An aspartate on a helix of RsbW, a serine-protein kinase from Ignavibacteria, sits in the middle of the site explored here. A nanobody folds its CDR2 loop around this acid, while CDR1 and CDR3 lie against the strands nearby.

Target sequence: MKIREYKILSDYKEVTPVCKSIRLFCLKEDFNTSDCNEVEICLIEALNNIIRHAYKEDFTKNIEIDVKISGSDLEIRLTDTGIPRKNFSKPKLEFDPKDIENLPEGGMGLYIIDQLMDEIFYNTNNGVNIFYMKKRFSKPAAV

Starting nanobody: QVQLVESGGGLVQPGRSLRLSCAASGYTISNVKMAWYRQAPGKQRELVASITIFGSTNYADSVKGRFTISRDNGKNTVYLQMNSLKPEDTAVYYCNVEARDYWGQGTQVTVSS

The predicted pose of the binder on its target:
């Protein structure tokens, strides 16, 4: 079991470096590149969502990131104290490319996370928001 | 303790329908991707259908258009509606929690004249 903990400012400048660090952590644990890239994508979407919606781009706030690797399992927990998400449900993912006015610009993050992760959980308690993602890595044909 | 209990299998004639159920206890499935697998005698277990946390579905080519996976999170249950059954669908069907590698005991489906 290996654990990494991060505390970053809720600022877009902090997103790419921390996501790259976590991707490298996954690669060091010998997980395939495709799965590690998917983790990075999901992290970027989730962190941008917190910055944009929970903190309304108040770049003085903090986001805590807890990463745990156990065997073939990766778990990520994002903690914020911003405005809680009220609609944690299926994004509208079918869109007509001819209907430009209704393209789901900002809502595609949860769709991507839903497609790529094996477990997703969101909880709000006493002003603390926790977003949880788990991915079980694909391994070459072993057991 | 976590249990996944499949039910609804049986012996049916070709062209008929069955509905499988997978009831979970000791574990809330609303936050996890769920899947149905099947294993015929002498063959490897294969994915039949999966459903994501938010309800997106995926199907093996051999069952697409005939089978439908669904979930009822209020009942902590996953379903597999199997229409237009063929002898090739004969197998033990297993429910699976992909994130935890949890498996049910399986339910036998036999399609024969």
């Amino acid at each position: 079991m290996k654990i990494r903990e991060y505390k970053i400012l809720s600022d877009y400048k902090e997103v790419t470096p921390v996501c790259k660090s976590i991707r490298l952590f996954c690669l060091k644990e010998d997980f395939n590149t495709s799965d590690c890239n998917e983790v990075e994508i999901c992290l970027i979407e989730a962190l941008n969502n917190i910055i944009r919606h929970a903190y309304k781009e108040d770049f003085t706030k903090n986001i805590e990131i807890d990463v745990k690797i156990s065997g073939s399992d990766l778990e990520i927990r994002l903690t914020d104290t911003g405005i809680p998400r009220k609609n944690f449900s299926k994004p509208k993912l079918e869109f007509d490319p001819k209907d430009i006015e209704n393209l789901p610009e900002g809502g595609m993050g949860l769709y991507i996370i839903d497609q790529l992760m094996d477990e997703i959980f969101y909880n709000t308690n006493n002003g603390v928001n926790i977003f949880y993602m788990k991915k079980r890595f694909s391994k070459p044909a072993a057991v | 303790q976590v249990q996944l209990v499949e039910s609804g299998g049986g012996l049916v004639q070709p062209g008929r329908s069955l509905r499988l159920s997978c009831a979970a206890s000791g574990y809330t499935i609303s936050n996890v991707k769920m899947a149905w697998y099947r294993q015929a005698p002498g063959k490897q277990r294969e994915l039949v259908a999966s459903i994501t946390i938010f309800g997106s579905t995926n199907y093996a080519d051999s069952v697409k258009g005939r089978f439908t996976i669904s979930r009822d999170n209020g009942k902590n249950t996953v379903y597999l509606q199997m229409n237009s059954l063929k002898p090739e669908d004969t197998a033990v069907y297993y429910c699976n929690v992909e994130a935890r590698d949890y498996w049910g005991q399986g339910t036998q489906v036999t399609v024969s004249s």

The aspartate is the target's D114, numbered sequentially along the chain, as the nanobody is too. All structures and binding effects below are computed, not measured, and may be mistaken. Each variant adds mutations to the current lead, initially the starting nanobody, and is compared with it.

## Variant 1: positions 31 and 56

N31->F alters a CDR1 residue whose backbone pairs with target I120, and S56->L replaces a CDR2 hydrogen bond partner of target Q115. The pair is predicted to weaken binding sharply, and no reliable pose emerges. Leucine cannot supply serine's hydrogen bond, though either mutation could be responsible.

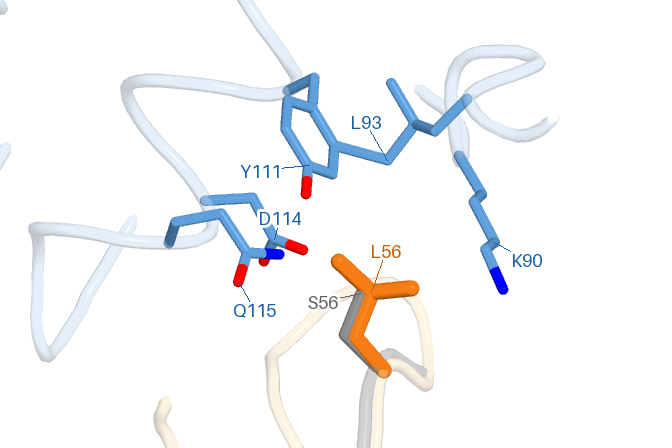
S56->L near target Y111, D114 and Q115, with the variant laid onto the earlier pose, the old side chain in gray, the new in orange and the target in blue. These views use one predicted model apiece and draw its polar contacts as dashes; some don't hold up in repeat predictions, and the text doesn't count them.

## Variant 2: positions 53 and 98

I53->V shortens a CDR2 side chain resting on target I120. In CDR3, E98->R replaces an acid lying close to the target's acidic D118.

This variant ranks better and becomes the current lead. V53 keeps the I120 contact and a backbone hydrogen bond to D114, R98 settles against D118, and the nanobody's K33 gains a hydrogen bond to the target's Q115 backbone. Relief of charge repulsion is a plausible reason, although the mutations are not tested separately.

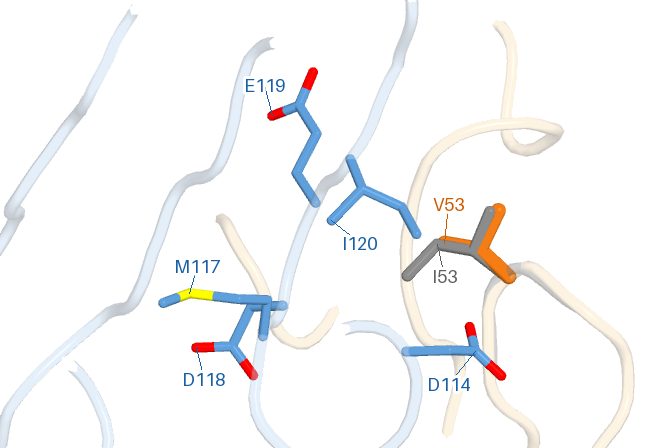
I53->V beside target D114 and I120.

## Variant 3: positions 33 and 58

K33->R changes a CDR1 residue that lies against target D118, pairs with its backbone and reaches the Q115 backbone. N58->K changes a CDR2 residue that only grazes Q115.

The result scores above the current lead and replaces it. R33 keeps lysine's contacts, adding a salt bridge to D118 and a hydrogen bond to the target's M117 backbone, while K58 stays peripheral. Arginine's broad guanidinium group can serve several partners at once, which may explain the gain. In this model, the nanobody's R98 also forms a salt bridge with D118.

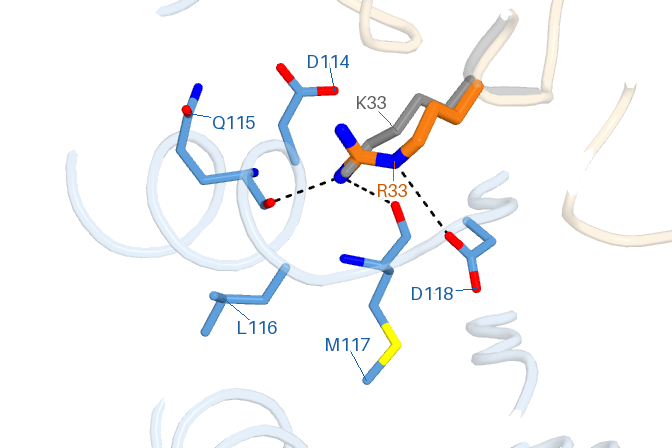
K33->R beside target Q115, M117 and D118.

## Variant 4: positions 54 and 55

F54->P replaces the CDR2 ring that nestles among target F88, S89, K90, L110, D114 and I120. G55->Y enlarges its neighbor, which hardly meets D114.

The variant ranks far worse, with no dependable pose. Proline lacks both the aromatic ring and a backbone NH, and tyrosine is less flexible than glycine, so either could disrupt the loop.

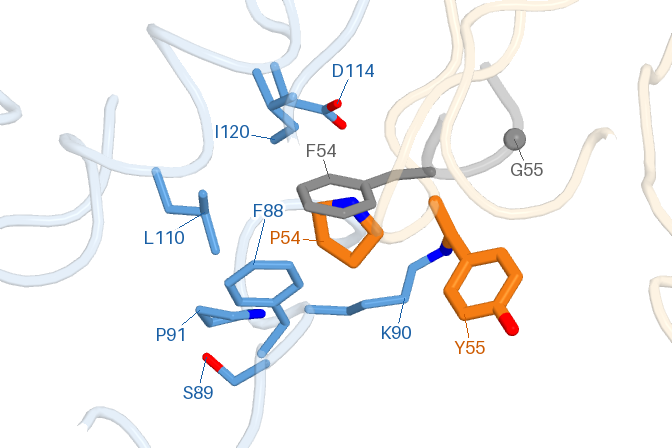
F54->P and G55->Y near target F88, L110, D114 and I120.

## Variant 5: positions 54 and 100

F54->W puts a larger ring into the patch around target F88 and L110. R100->P removes a CDR3 arginine that forms a salt bridge with target E119, despite the positive K134 nearby.

Predicted binding weakens greatly. W54 keeps most of the old contacts, but P100 only skims the target. The salt bridge disappears, as do the nanobody's A99 backbone bond to K134 and V53 contact with I120. These losses suggest trouble in CDR3, without clearing tryptophan.

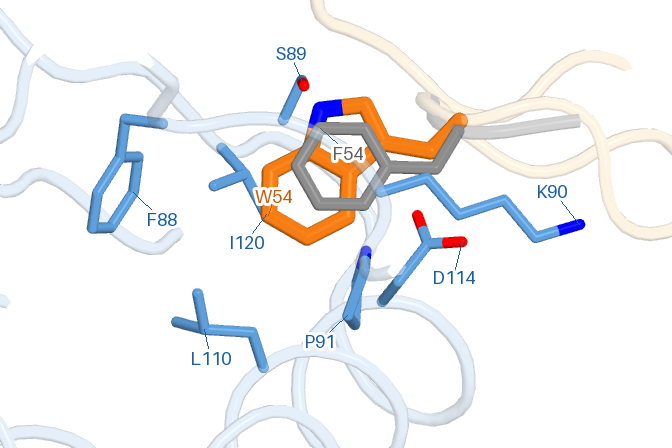
F54->W among target F88, P91, L110 and I120.

## Variant 6: positions 53 and 54

V53->A trims the side chain touching target I120, and F54->I replaces the ring that reaches target F88 and L110.

Together they score far below the current lead. Both backbones still hydrogen bond to D114, but A53 loses I120, and I54 rests on D114 alone. The loop probably covers too little hydrophobic surface.

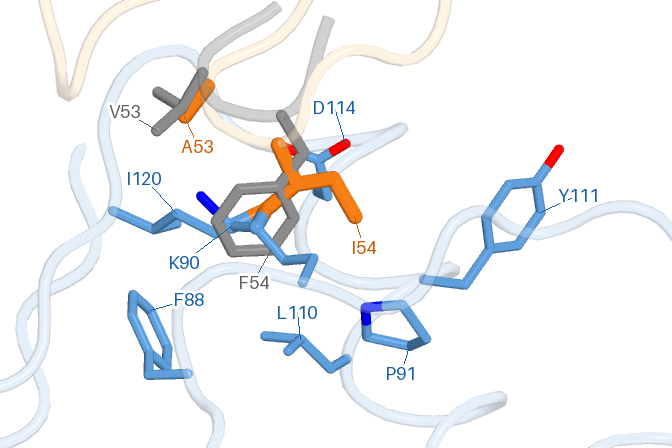
V53->A and F54->I near target F88, L110, D114 and I120.

## Variant 7: positions 52 and 54

T52->P replaces a CDR2 residue that hydrogen bonds to target D114, while F54->I again swaps out the ring in the F88 patch.

The ranking is much worse. This time I54 reaches F88, L110 and I120, but P52 makes no hydrogen bond. The nanobody's R33 and G55 gain bonds to D114, while the salt bridge from R33 to target D118 and the bonds from S56 to target Q115 and R98 to target R136 vanish. That polar rearrangement may be the cost.

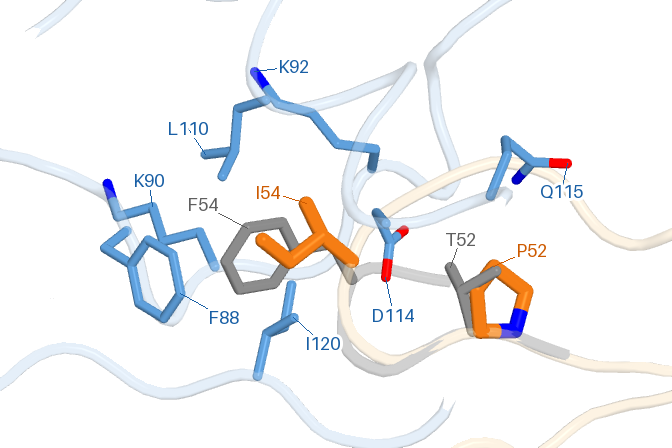
T52->P and F54->I near target F88, L110 and D114, with the old binder laid onto the new pose.

## Variant 8: positions 52 and 98

T52->V exchanges the hydroxyl bonded to target D114 for a methyl group. R98->F replaces an arginine that pairs with target D118 and hydrogen bonds to the R136 backbone.

A large weakening of binding is predicted. V52 still touches D114, F98 lies against D118 and R136, and the nanobody's F54 picks up target P91. The polar bonds are gone, however, and nonpolar contact seems a poor substitute beside these acids.

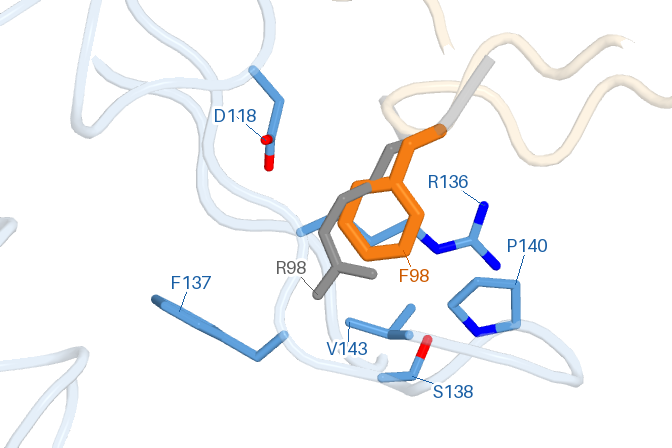
R98->F beside target D118 and R136.

## Variant 9: positions 31 and 52

N31->L changes a residue that pairs with the target's I120 backbone and, in the current lead, touches F121. T52->S keeps the hydroxyl that bonds to target D114 but drops a methyl.

This pair scores far below the current lead and yields no trustworthy pose. The contacts offer no clear explanation, since both hydrogen bonds remain chemically possible.

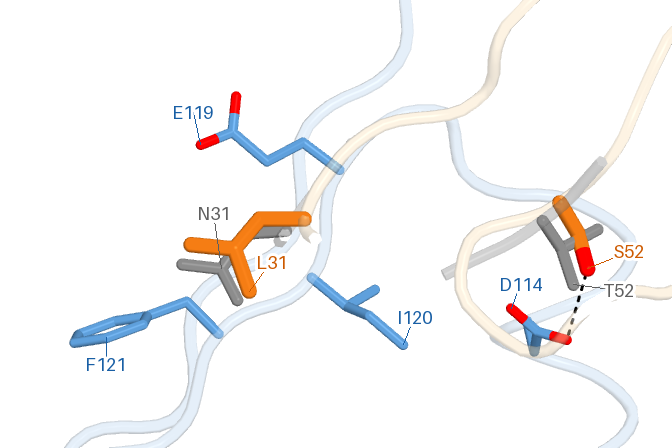
N31->L and T52->S near target D114, I120 and F121.

## Variant 10: positions 33 and 53

R33->K restores the original lysine where arginine engages target Q115, M117 and D118. V53->I restores the original isoleucine against target I120.

The double reversal ranks far worse. I53 makes the same contacts as valine, whereas K33 loses the D118 salt bridge and the M117 bond. This supports a role for arginine, though isoleucine may contribute to the drop.

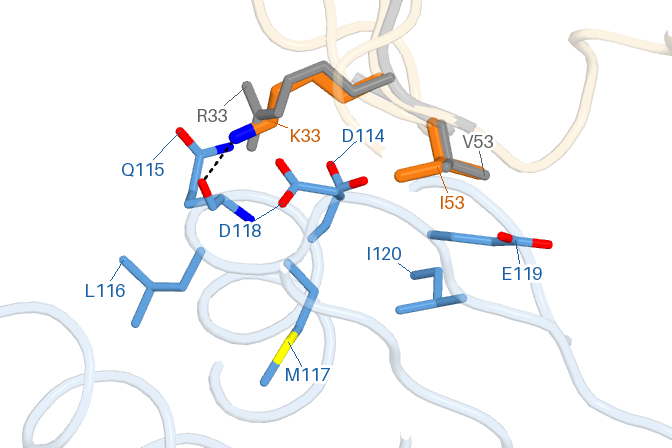
R33->K and V53->I near target Q115, M117, D118 and I120.

## Variant 11: positions 52 and 53

T52->Y puts a large ring where threonine bonds to target D114, and V53->N makes the residue against target I120 polar.

Binding is predicted to weaken substantially, and the pose is uncertain. Tyrosine may crowd D114, and asparagine may suit the hydrophobic I120 poorly.

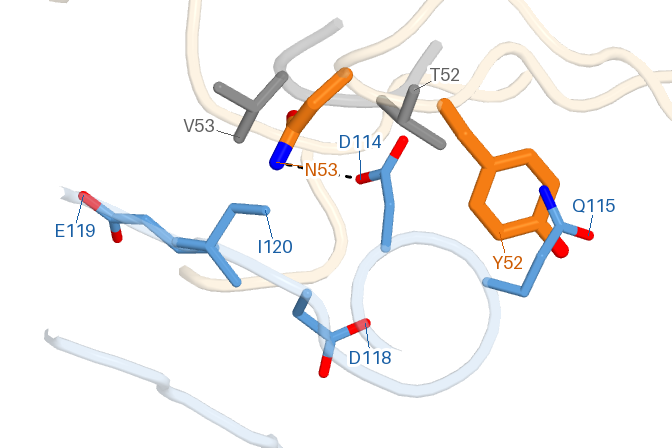
T52->Y and V53->N near target D114 and I120.

## Variant 12: positions 54 and 99

F54->W again enlarges the ring near target F88. A99->Y enlarges a CDR3 residue that sits against target D118 and bonds to K134 through its backbone.

The variant falls far below the current lead, without a convincing pose. Tryptophan could be placed in variant 5, which casts some suspicion on tyrosine's bulk, but neither mutation is isolated.

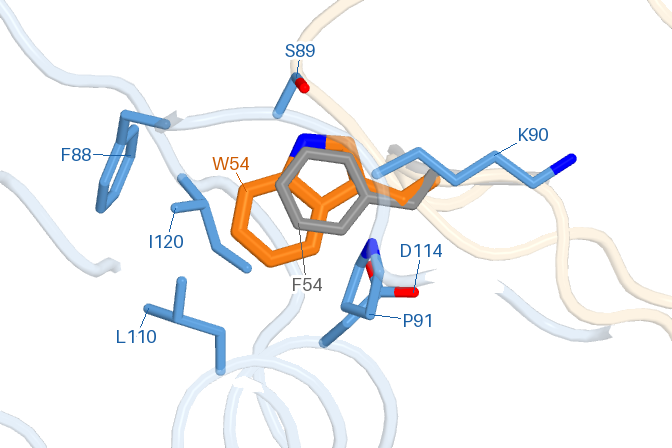
F54->W near target F88, L110 and I120.

## Variant 13: positions 54 and 101

F54->V shrinks the side chain spanning target F88, L110 and I120. D101->V replaces a CDR3 acid that began in a salt bridge with target R136 but only brushes it in the current lead.

It ranks much worse, and its placement is unreliable. Valine is probably too short for the patch, though losing the acid may also matter.

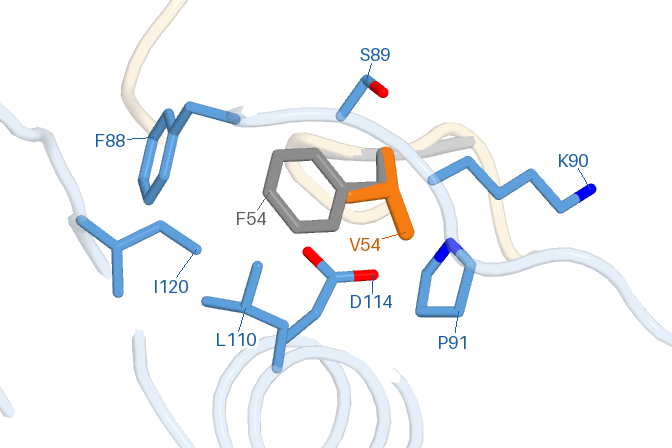
F54->V near target F88, L110 and I120, with the variant laid onto the earlier pose.

## Variant 14: positions 98 and 100

R98->M removes the charge paired with target D118. R100->K keeps the charge paired with target E119 but changes its shape.

Predicted binding drops steeply. M98 makes only glancing contact with D118 and R136, and K100 loses the E119 bridge while staying near the target's positive K134. Losing both salt bridges is the likely cause.

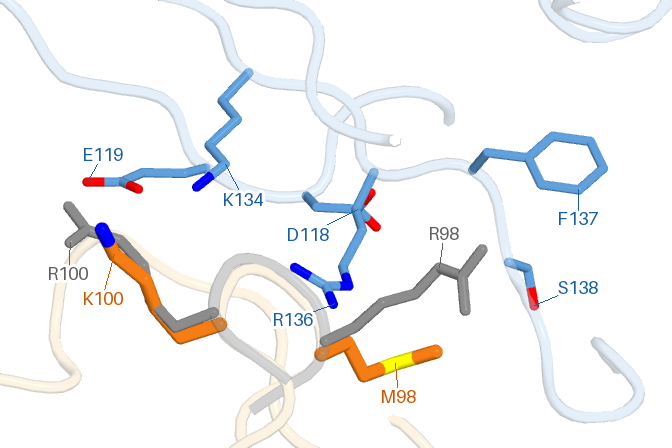
R98->M and R100->K near target D118, E119, K134 and R136.

## Variant 15: positions 52 and 98

T52->V and R98->M together replace the hydrogen bond partner of target D114 and a salt bridge partner of target D118.

The score lands far below the current lead's. V52 touches D114 without bonding, M98 scarcely reaches the target, and the nanobody's F54 again gains target P91. As in variant 8, the lost polar bonds probably outweigh the added contact.

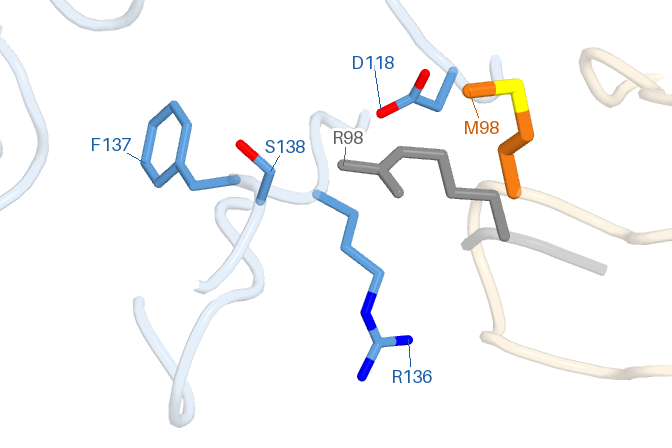
R98->M beside target D118 and R136.

## What this target wants

The best design is variant 3, carrying K33->R, I53->V, N58->K and E98->R. It ranks far better than the start, and its predicted interface is moderately confident.

Final nanobody: QVQLVESGGGLVQPGRSLRLSCAASGYTISNVRMAWYRQAPGKQRELVASITVFGSTKYADSVKGRFTISRDNGKNTVYLQMNSLKPEDTAVYYCNVRARDYWGQGTQVTVSS

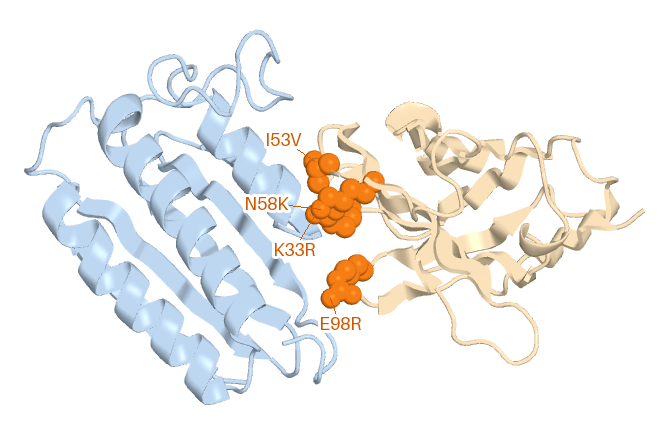
The final complex, with the target in pale blue, the nanobody in pale orange and side chains that differ from the start as orange spheres.

The predictions favor arginines facing the target's acidic strand: nanobody R33 and R98 at D118, and R100 at E119. Around target D114, they favor a small hydrogen bond donor, T52, backed by the backbones of nanobody residues 53 and 54. Compact V53 covers target I120, and F54 spans the patch around F88 and L110. The nanobody's N31, R33 and A99 add backbone hydrogen bonds, and S56 bonds to target Q115.

They disfavor an acid facing D118, nonpolar replacements for polar partners, prolines in the contact loops and extra bulk at positions 52 and 99. Every variant that replaces T52 or F54 ranks far worse, so both look worth keeping. Because all mutations come in pairs, each preference for a single position remains an inference.